Side-chain replacements in a minibinder against Hap31p

The target, Hap31p from Debaryomycetaceae: MNQQNARDIELREQDRWLPIANVARIMKNTLPPTAKVSKDAKECMQECVSEFISFITSEASDKCLKEKRKTINGEDILYSMYDLGFENYAEVLKIYLAKYREARK

The starting design, a 65-residue minibinder: SDEEFKKYLEELLEKPLSKEEKMEQLIEKLKAEVKSGKITRKQAGARLMILDVILYGGDNYDFLQ

The site was a largely helical, hydrophobic surface with charged residues around its edges. Binder helix 2 lay against target Val37, Ala41 and Met45. Helix 3 ran from target Glu47, Cys48 and Glu51 past Phe52 and Tyr89 to Leu93 and Tyr96, while helix 1 met target Asn88 and Tyr89. The binder's C-terminal loop reached target Ile26, Ile53, Ile77, Leu97, Tyr100 and Arg104.

All structures and effects on binding described here were computed, and none was measured. Each variant was made from, and compared with, the best design up to that point, called the working design.

K31A, in binder helix 2, raised predicted affinity. Lys31 had formed a salt bridge with target Asp40 and rested against Ala41. Alanine gave up the salt bridge but sat against target Ala41, Cys44 and Met45. Nearby, binder Glu28 gained a hydrogen bond to the backbone of target Ser38, and binder Val34 reached target Cys44 and Cys48, although binder Met49 lost target Leu93. The small side chain probably let the helix settle closer, which can be worth more than a charge pair exposed to water. This variant became the working design.

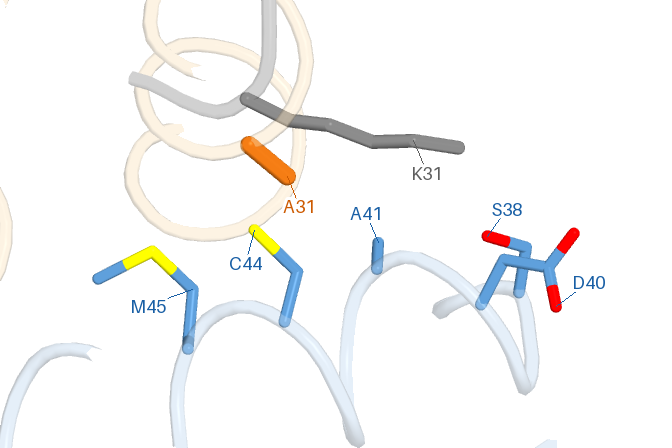
K31A, with the old side chain in gray, the new one in orange, and target Ser38, Asp40, Ala41, Cys44 and Met45 in blue. In every panel, a dashed line is a polar contact in that particular model; only those that persist from model to model count as bonds in the text.

With A46F, in helix 3, predicted affinity fell sharply. Binder Ala46 had sat among target Phe52, Phe86 and Tyr89. Phenylalanine kept those neighbors and added target Met81, but binder Lys42 lost its salt bridge to target Glu51 and its contact with Phe86. A methyl group apparently suited the space within this aromatic cluster, whereas a ring may have wedged the preceding turn of helix away. Ala46 was retained.

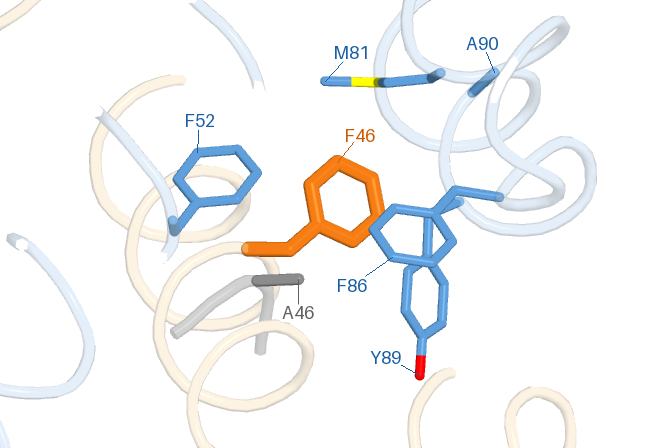
A46F among target Phe52, Met81, Phe86, Tyr89 and Ala90.

The loop replacement D62Y left predicted affinity about the same. Binder Asp62 had made a salt bridge with target Arg25, while tyrosine only grazed target Pro19. Binder Asn60 also drew away from target Asn29 and Thr30. The salt bridge seemed to contribute little, and the ring found no surface on which to bury itself. The working design was unchanged.

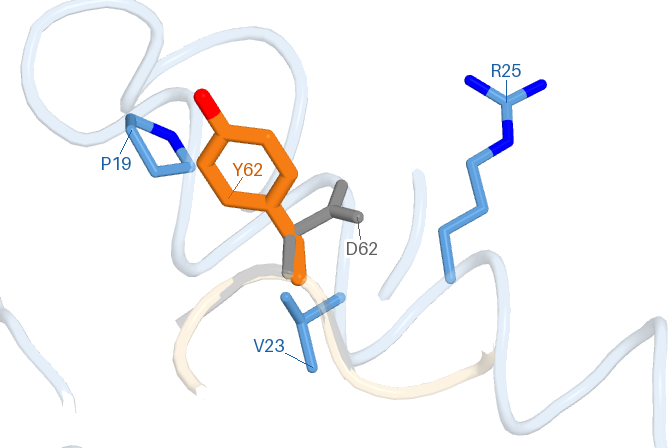
D62Y with target Pro19, Val23 and Arg25.

Predicted affinity was much lower for R41F, near the start of helix 3. Binder Arg41 had lain along target Cys48 and Glu51, pairing its charge with the glutamate. Phenylalanine touched the same residues without the charge pair. In addition, binder Val34 lost target Cys48, and binder Lys42 lost its own salt bridge to target Glu51. These neighboring losses suggested that a bulky, rigid ring fitted poorly at this acidic edge and disturbed the residues around it. The variant was dropped.

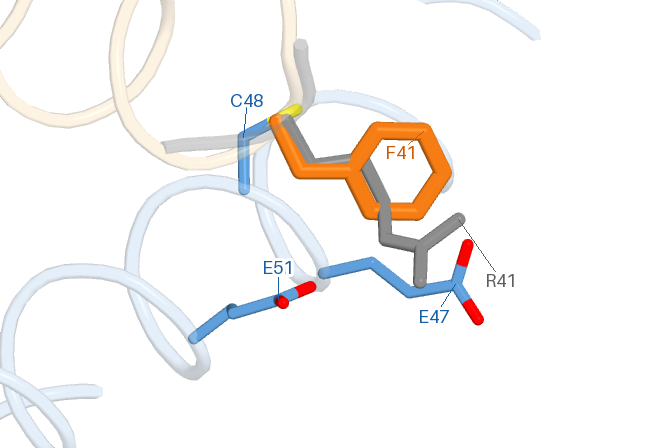
R41F beside target Glu47, Cys48 and Glu51.

R41E, at the same binder position, also brought a large fall in predicted affinity. Where arginine had engaged target Cys48 and Glu51, no new contacts could be assigned, because the binder could not be placed reliably on the target. Repulsion between the new carboxylate and target Glu47 and Glu51 was a plausible cause, though this rested on chemistry alone. Arg41 stayed.

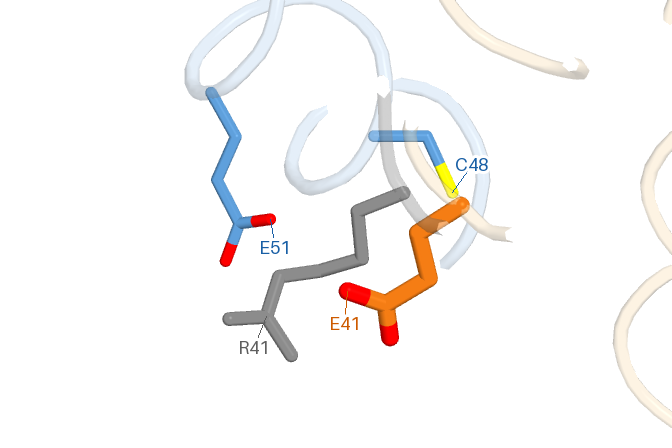
R41E with target Cys48 and Glu51.

Predicted affinity rose with G58P, in the loop just after helix 3. Binder Gly58 had made no consistent contact with the target, whereas proline lay against target Leu97 and Tyr100. Elsewhere, binder Arg41 gained a salt bridge with target Glu47, and binder Met49 exchanged target Met81 for Ile53. Proline offers a nonpolar ring that sits well against tyrosine, and it restricts a backbone that glycine leaves flexible. Either property may have helped. The working design now carried K31A/G58P.

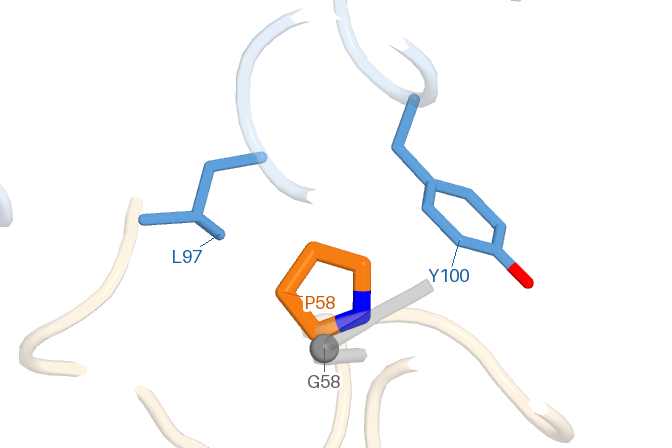
G58P next to target Leu97 and Tyr100.

K6F, in helix 1, made no appreciable difference to predicted affinity. Binder Lys6 had only brushed target Asn88 and Val92, and phenylalanine made fuller contact with both and with Tyr89. At the same time, binder Asp2 lost its packing against target Asn88, and binder Lys42 lost target Phe86. The gains and losses may have cancelled. The replacement was not kept.

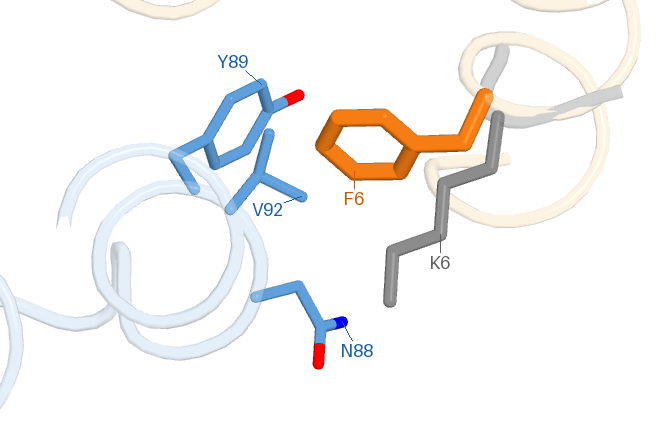
K6F with target Asn88, Tyr89 and Val92.

At the binder's C terminus, Q65N left predicted affinity essentially unchanged. Glutamine had made faint contact with target Gly74, Arg101 and Arg104, and asparagine was just as loosely placed near target Asn73 and Gly74. Shortening an amide side chain so little engaged presumably altered nothing important. Gln65 remained.

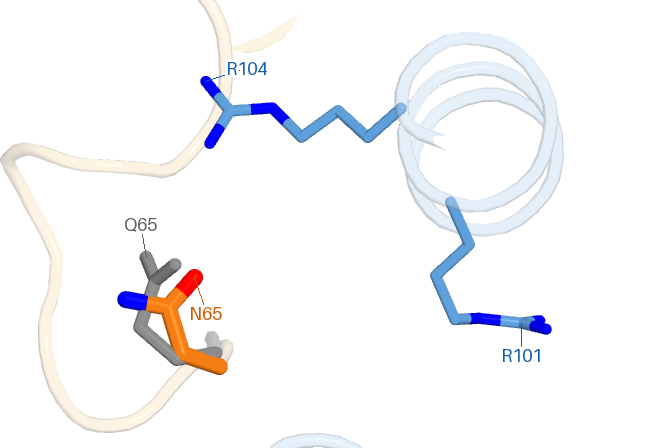
Q65N near target Arg101 and Arg104.

D52A, in helix 3, lowered predicted affinity. Binder Asp52 had been at the edge of contact with target Thr30 and Pro32, and alanine scarcely reached target Met27, so the local contacts did not explain the result. The losses lay farther off: the salt bridge from binder Arg41 to target Glu47, the contact of binder Met49 with target Ile53, and the hydrogen bond from the binder's Gly57 backbone to target Tyr100. The aspartate may have helped position the helix indirectly, and it was retained.

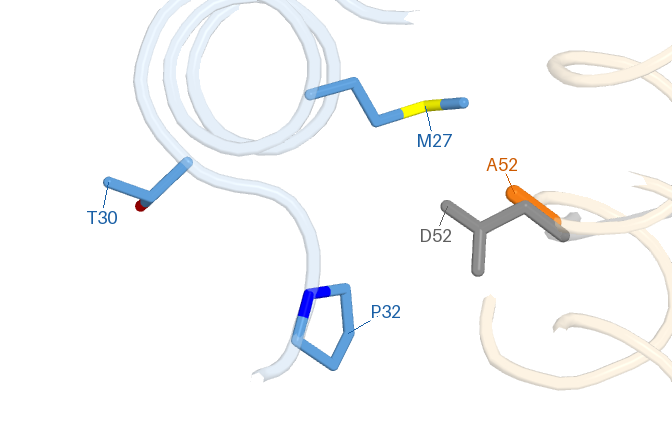
D52A with target Met27, Thr30 and Pro32.

The loop variant N60I had lower predicted affinity. Binder Asn60 had lightly touched target Ile26, Asn29 and Thr30, while isoleucine lay against target Ala21. Some contacts appeared, including a hydrogen bond from binder Asp52 to target Asn22. However, binder Gly57 lost its hydrogen bond to target Tyr100, and binder Asp59 lost its salt bridge to target Arg104. The branched, hydrophobic side chain probably favored a loop arrangement that fitted the target less well. It was not carried forward.

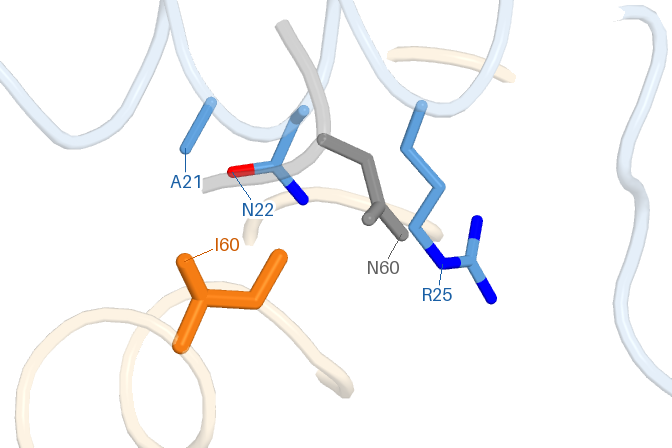
N60I, with the old binder overlaid on the new pose, near target Ala21, Asn22 and Arg25.

Predicted affinity also fell with N60D. Aspartate left the asparagine's neighborhood at target Ile26, Asn29 and Thr30 for marginal contact with Ile20 and Ala21, and the binder moved on the target. Binder Leu13 reached target Tyr96, but binder Arg41 lost target Glu47 and binder Met49 lost target Ile53. Since aspartate is close to asparagine in shape, the two replacements together suggested that the neutral amide helped maintain the loop's placement. Asn60 was kept.

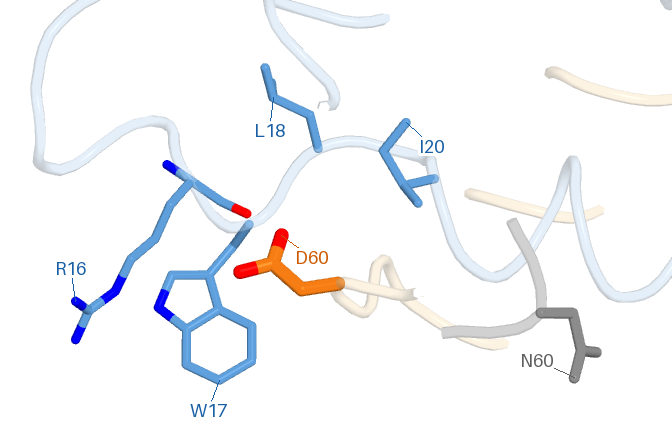
N60D, with the old binder overlaid on the new pose, near target Arg16, Trp17, Leu18 and Ile20.

With L48F, in the middle of helix 3, predicted affinity held about level. Binder Leu48 had nestled against target Leu31, Met45 and Val49. Phenylalanine kept Met45 and Val49 and reached target Met27 and Thr30 in place of Leu31. Binder Glu24 gained a hydrogen bond to the backbone of target Lys36, while binder Ala31 lost target Met45, among other exchanges. This hydrophobic patch seemed able to accept a larger side chain without rewarding it. The working design kept leucine.

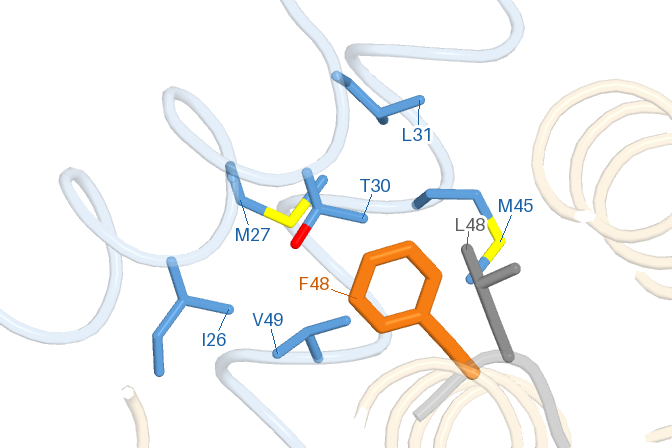
L48F among target Ile26, Met27, Thr30, Leu31, Met45 and Val49.

G57V, where helix 3 gave way to the loop, resulted in lower predicted affinity. The backbone of binder Gly57 had hydrogen-bonded to target Tyr100. Valine instead leaned on target Leu97, and the binder shifted, with its Pro58 losing that same leucine and its Tyr61 losing target Ile53. Glycine can adopt backbone angles that are difficult for valine, so the turn out of the helix may have depended on it. The variant was set aside.

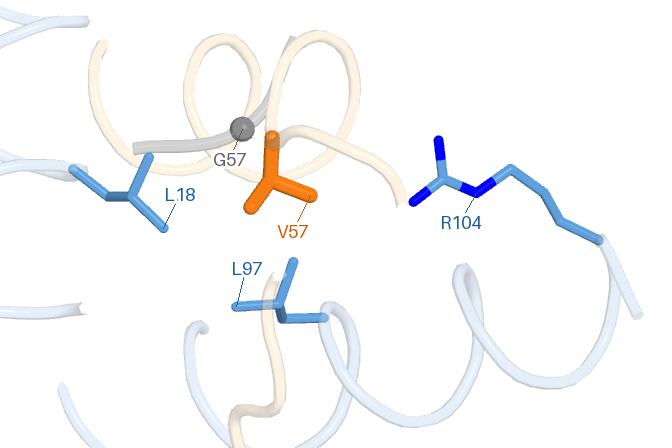
G57V, with the old binder overlaid on the new pose, shown with target Leu18, Leu97 and Arg104.

Predicted affinity hardly moved with I54A, late in helix 3. Binder Ile54 had contacted target Tyr96. Alanine still did, and its backbone formed a hydrogen bond with target Tyr100. Binder Leu13 also reached target Tyr96, and binder Met49 reached target Leu93. These additions may have made up for the smaller hydrophobic surface. Ile54 stayed in the working design.

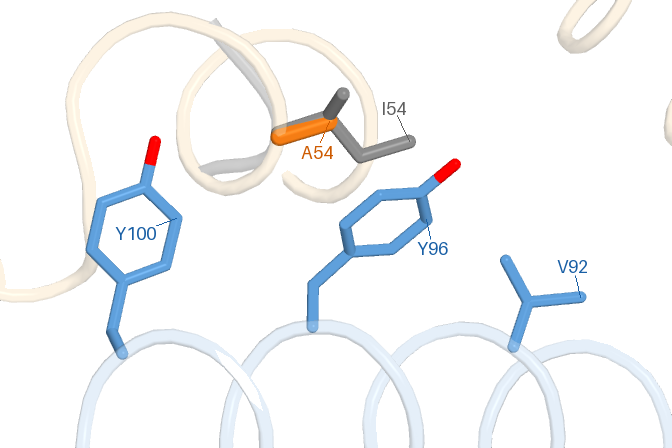
I54A beside target Val92, Tyr96 and Tyr100.

A44T, also in helix 3, gave much the same predicted affinity as the working design. Both alanine and threonine lay against target Met45 and Cys48. With threonine, binder Ala31 lost target Cys44 and Met45, and binder Glu28 lost its packing against target Val37. The added bulk appeared to ease helix 2 outward, though with no evident net cost. The replacement was not adopted.

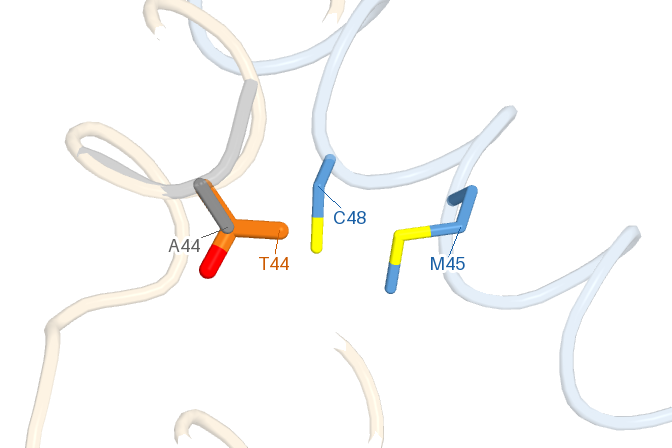
A44T with target Met45 and Cys48.

In the loop, Y61R lowered predicted affinity. Binder Tyr61 had lain against target Thr30 and Ile53, while arginine found no stable partner. The binder changed position, its Phe63 lost target Ile53 and Thr57, and its Gly57 lost the hydrogen bond to target Tyr100. The aromatic ring probably anchored this stretch on a mostly nonpolar surface that offered little to a flexible, charged side chain. Tyr61 was retained.

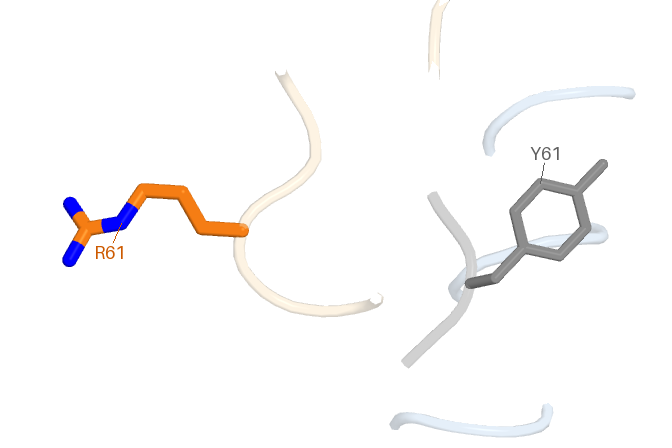
Y61R, with the old binder overlaid on the new pose and no target residue near enough to be drawn.

Q43M, in helix 3, had no clear effect on predicted affinity. Glutamine and methionine alike only skimmed target Phe86 and Tyr89, and the contact gained was a distant salt bridge between binder Asp62 and target Arg25. The position seemed too peripheral to the aromatic cluster for greater hydrophobicity to matter. Gln43 remained.

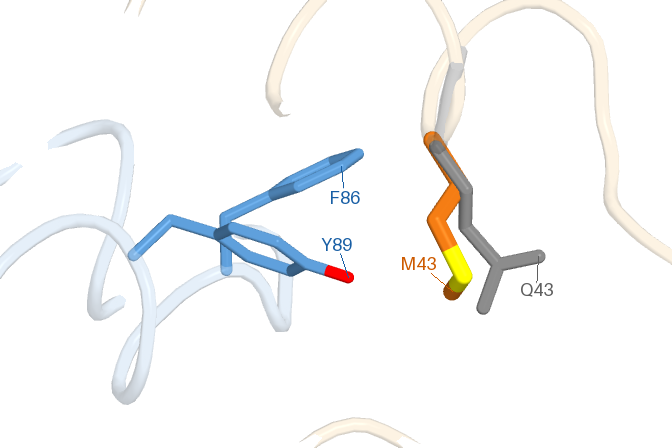
Q43M near target Phe86 and Tyr89.

R41P left predicted affinity about where it was. Binder Arg41 had formed salt bridges with target Glu47 and Glu51 and lain against Cys48, whereas proline made only glancing contact with Cys48 and Glu51. Binder Ile27, Lys35 and Leu48 gained contacts with target Leu31, Cys44 and Met27, respectively. Proline is compact, uncharged and often tolerated in the first turn of a helix. The salt bridges thus appeared dispensable, and the falls with phenylalanine and glutamate more likely reflected the bulk or negative charge they introduced. The working design kept arginine.

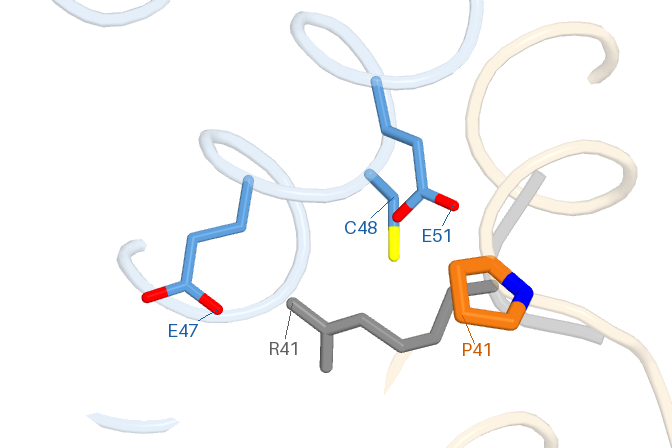
R41P beside target Glu47, Cys48 and Glu51.

For E24V, in helix 2, predicted affinity was effectively unchanged. Binder Glu24 had rested along target Thr34, Lys36 and Val37, and valine kept Lys36 and Val37. Far from the replacement, target Tyr100 switched its hydrogen bond from binder Gly57 to binder Asp59. Simple packing against the target loop seemed sufficient at position 24, with or without a charge. The replacement was not kept.

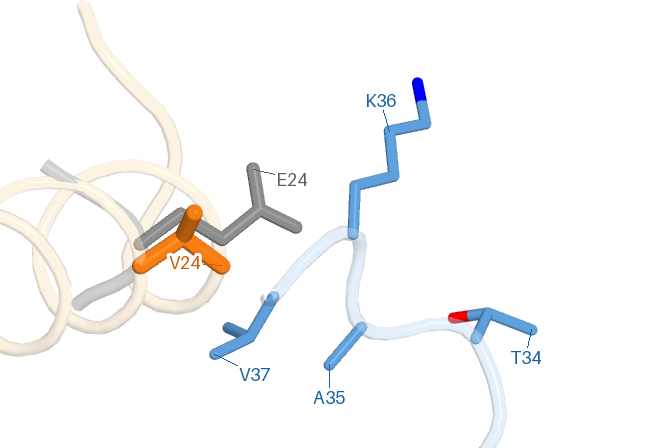
E24V along target Thr34, Ala35, Lys36 and Val37.

The best design overall was K31A/G58P. Its predicted affinity was much higher than that of the starting design, and its interface was modelled with confidence.

Its sequence: SDEEFKKYLEELLEKPLSKEEKMEQLIEKLAAEVKSGKITRKQAGARLMILDVILYGPDNYDFLQ

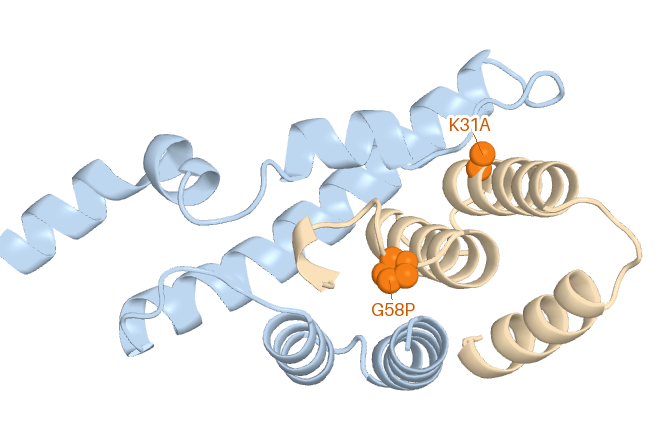
The whole final complex, with the target in pale blue, the binder in pale orange, and the side chains introduced by K31A/G58P as orange spheres.

Taken together, the predictions favored a binder with small side chains where its helices came closest to Hap31p. These were alanine at binder position 31, against target Ala41, Cys44 and Met45, and alanine at 46, among target Phe52, Phe86 and Tyr89. Binder position 48 accepted leucine or phenylalanine, and 44 accepted alanine or threonine. Binder Ile27, Met49, Ile50, Val53, Phe63 and Leu64 supplied much of the remaining hydrophobic contact, though none was varied.

In the binder's loop, the predictions favored glycine at 57, proline at 58 against target Leu97 and Tyr100, asparagine at 60, and the aromatic tyrosine at 61 against target Thr30 and Ile53. They also favored keeping Asp52 in helix 3, despite its slight direct contact. Facing target Glu47 and Glu51, either arginine or proline served at binder position 41. The replacements tried at binder positions 6, 24, 43, 54, 62 and 65 made little difference. The choices most strongly disfavored were a bulky ring at 41 or 46 and a negative charge at 41, followed by replacements that removed Asp52 or disturbed the loop at 57, 60 or 61.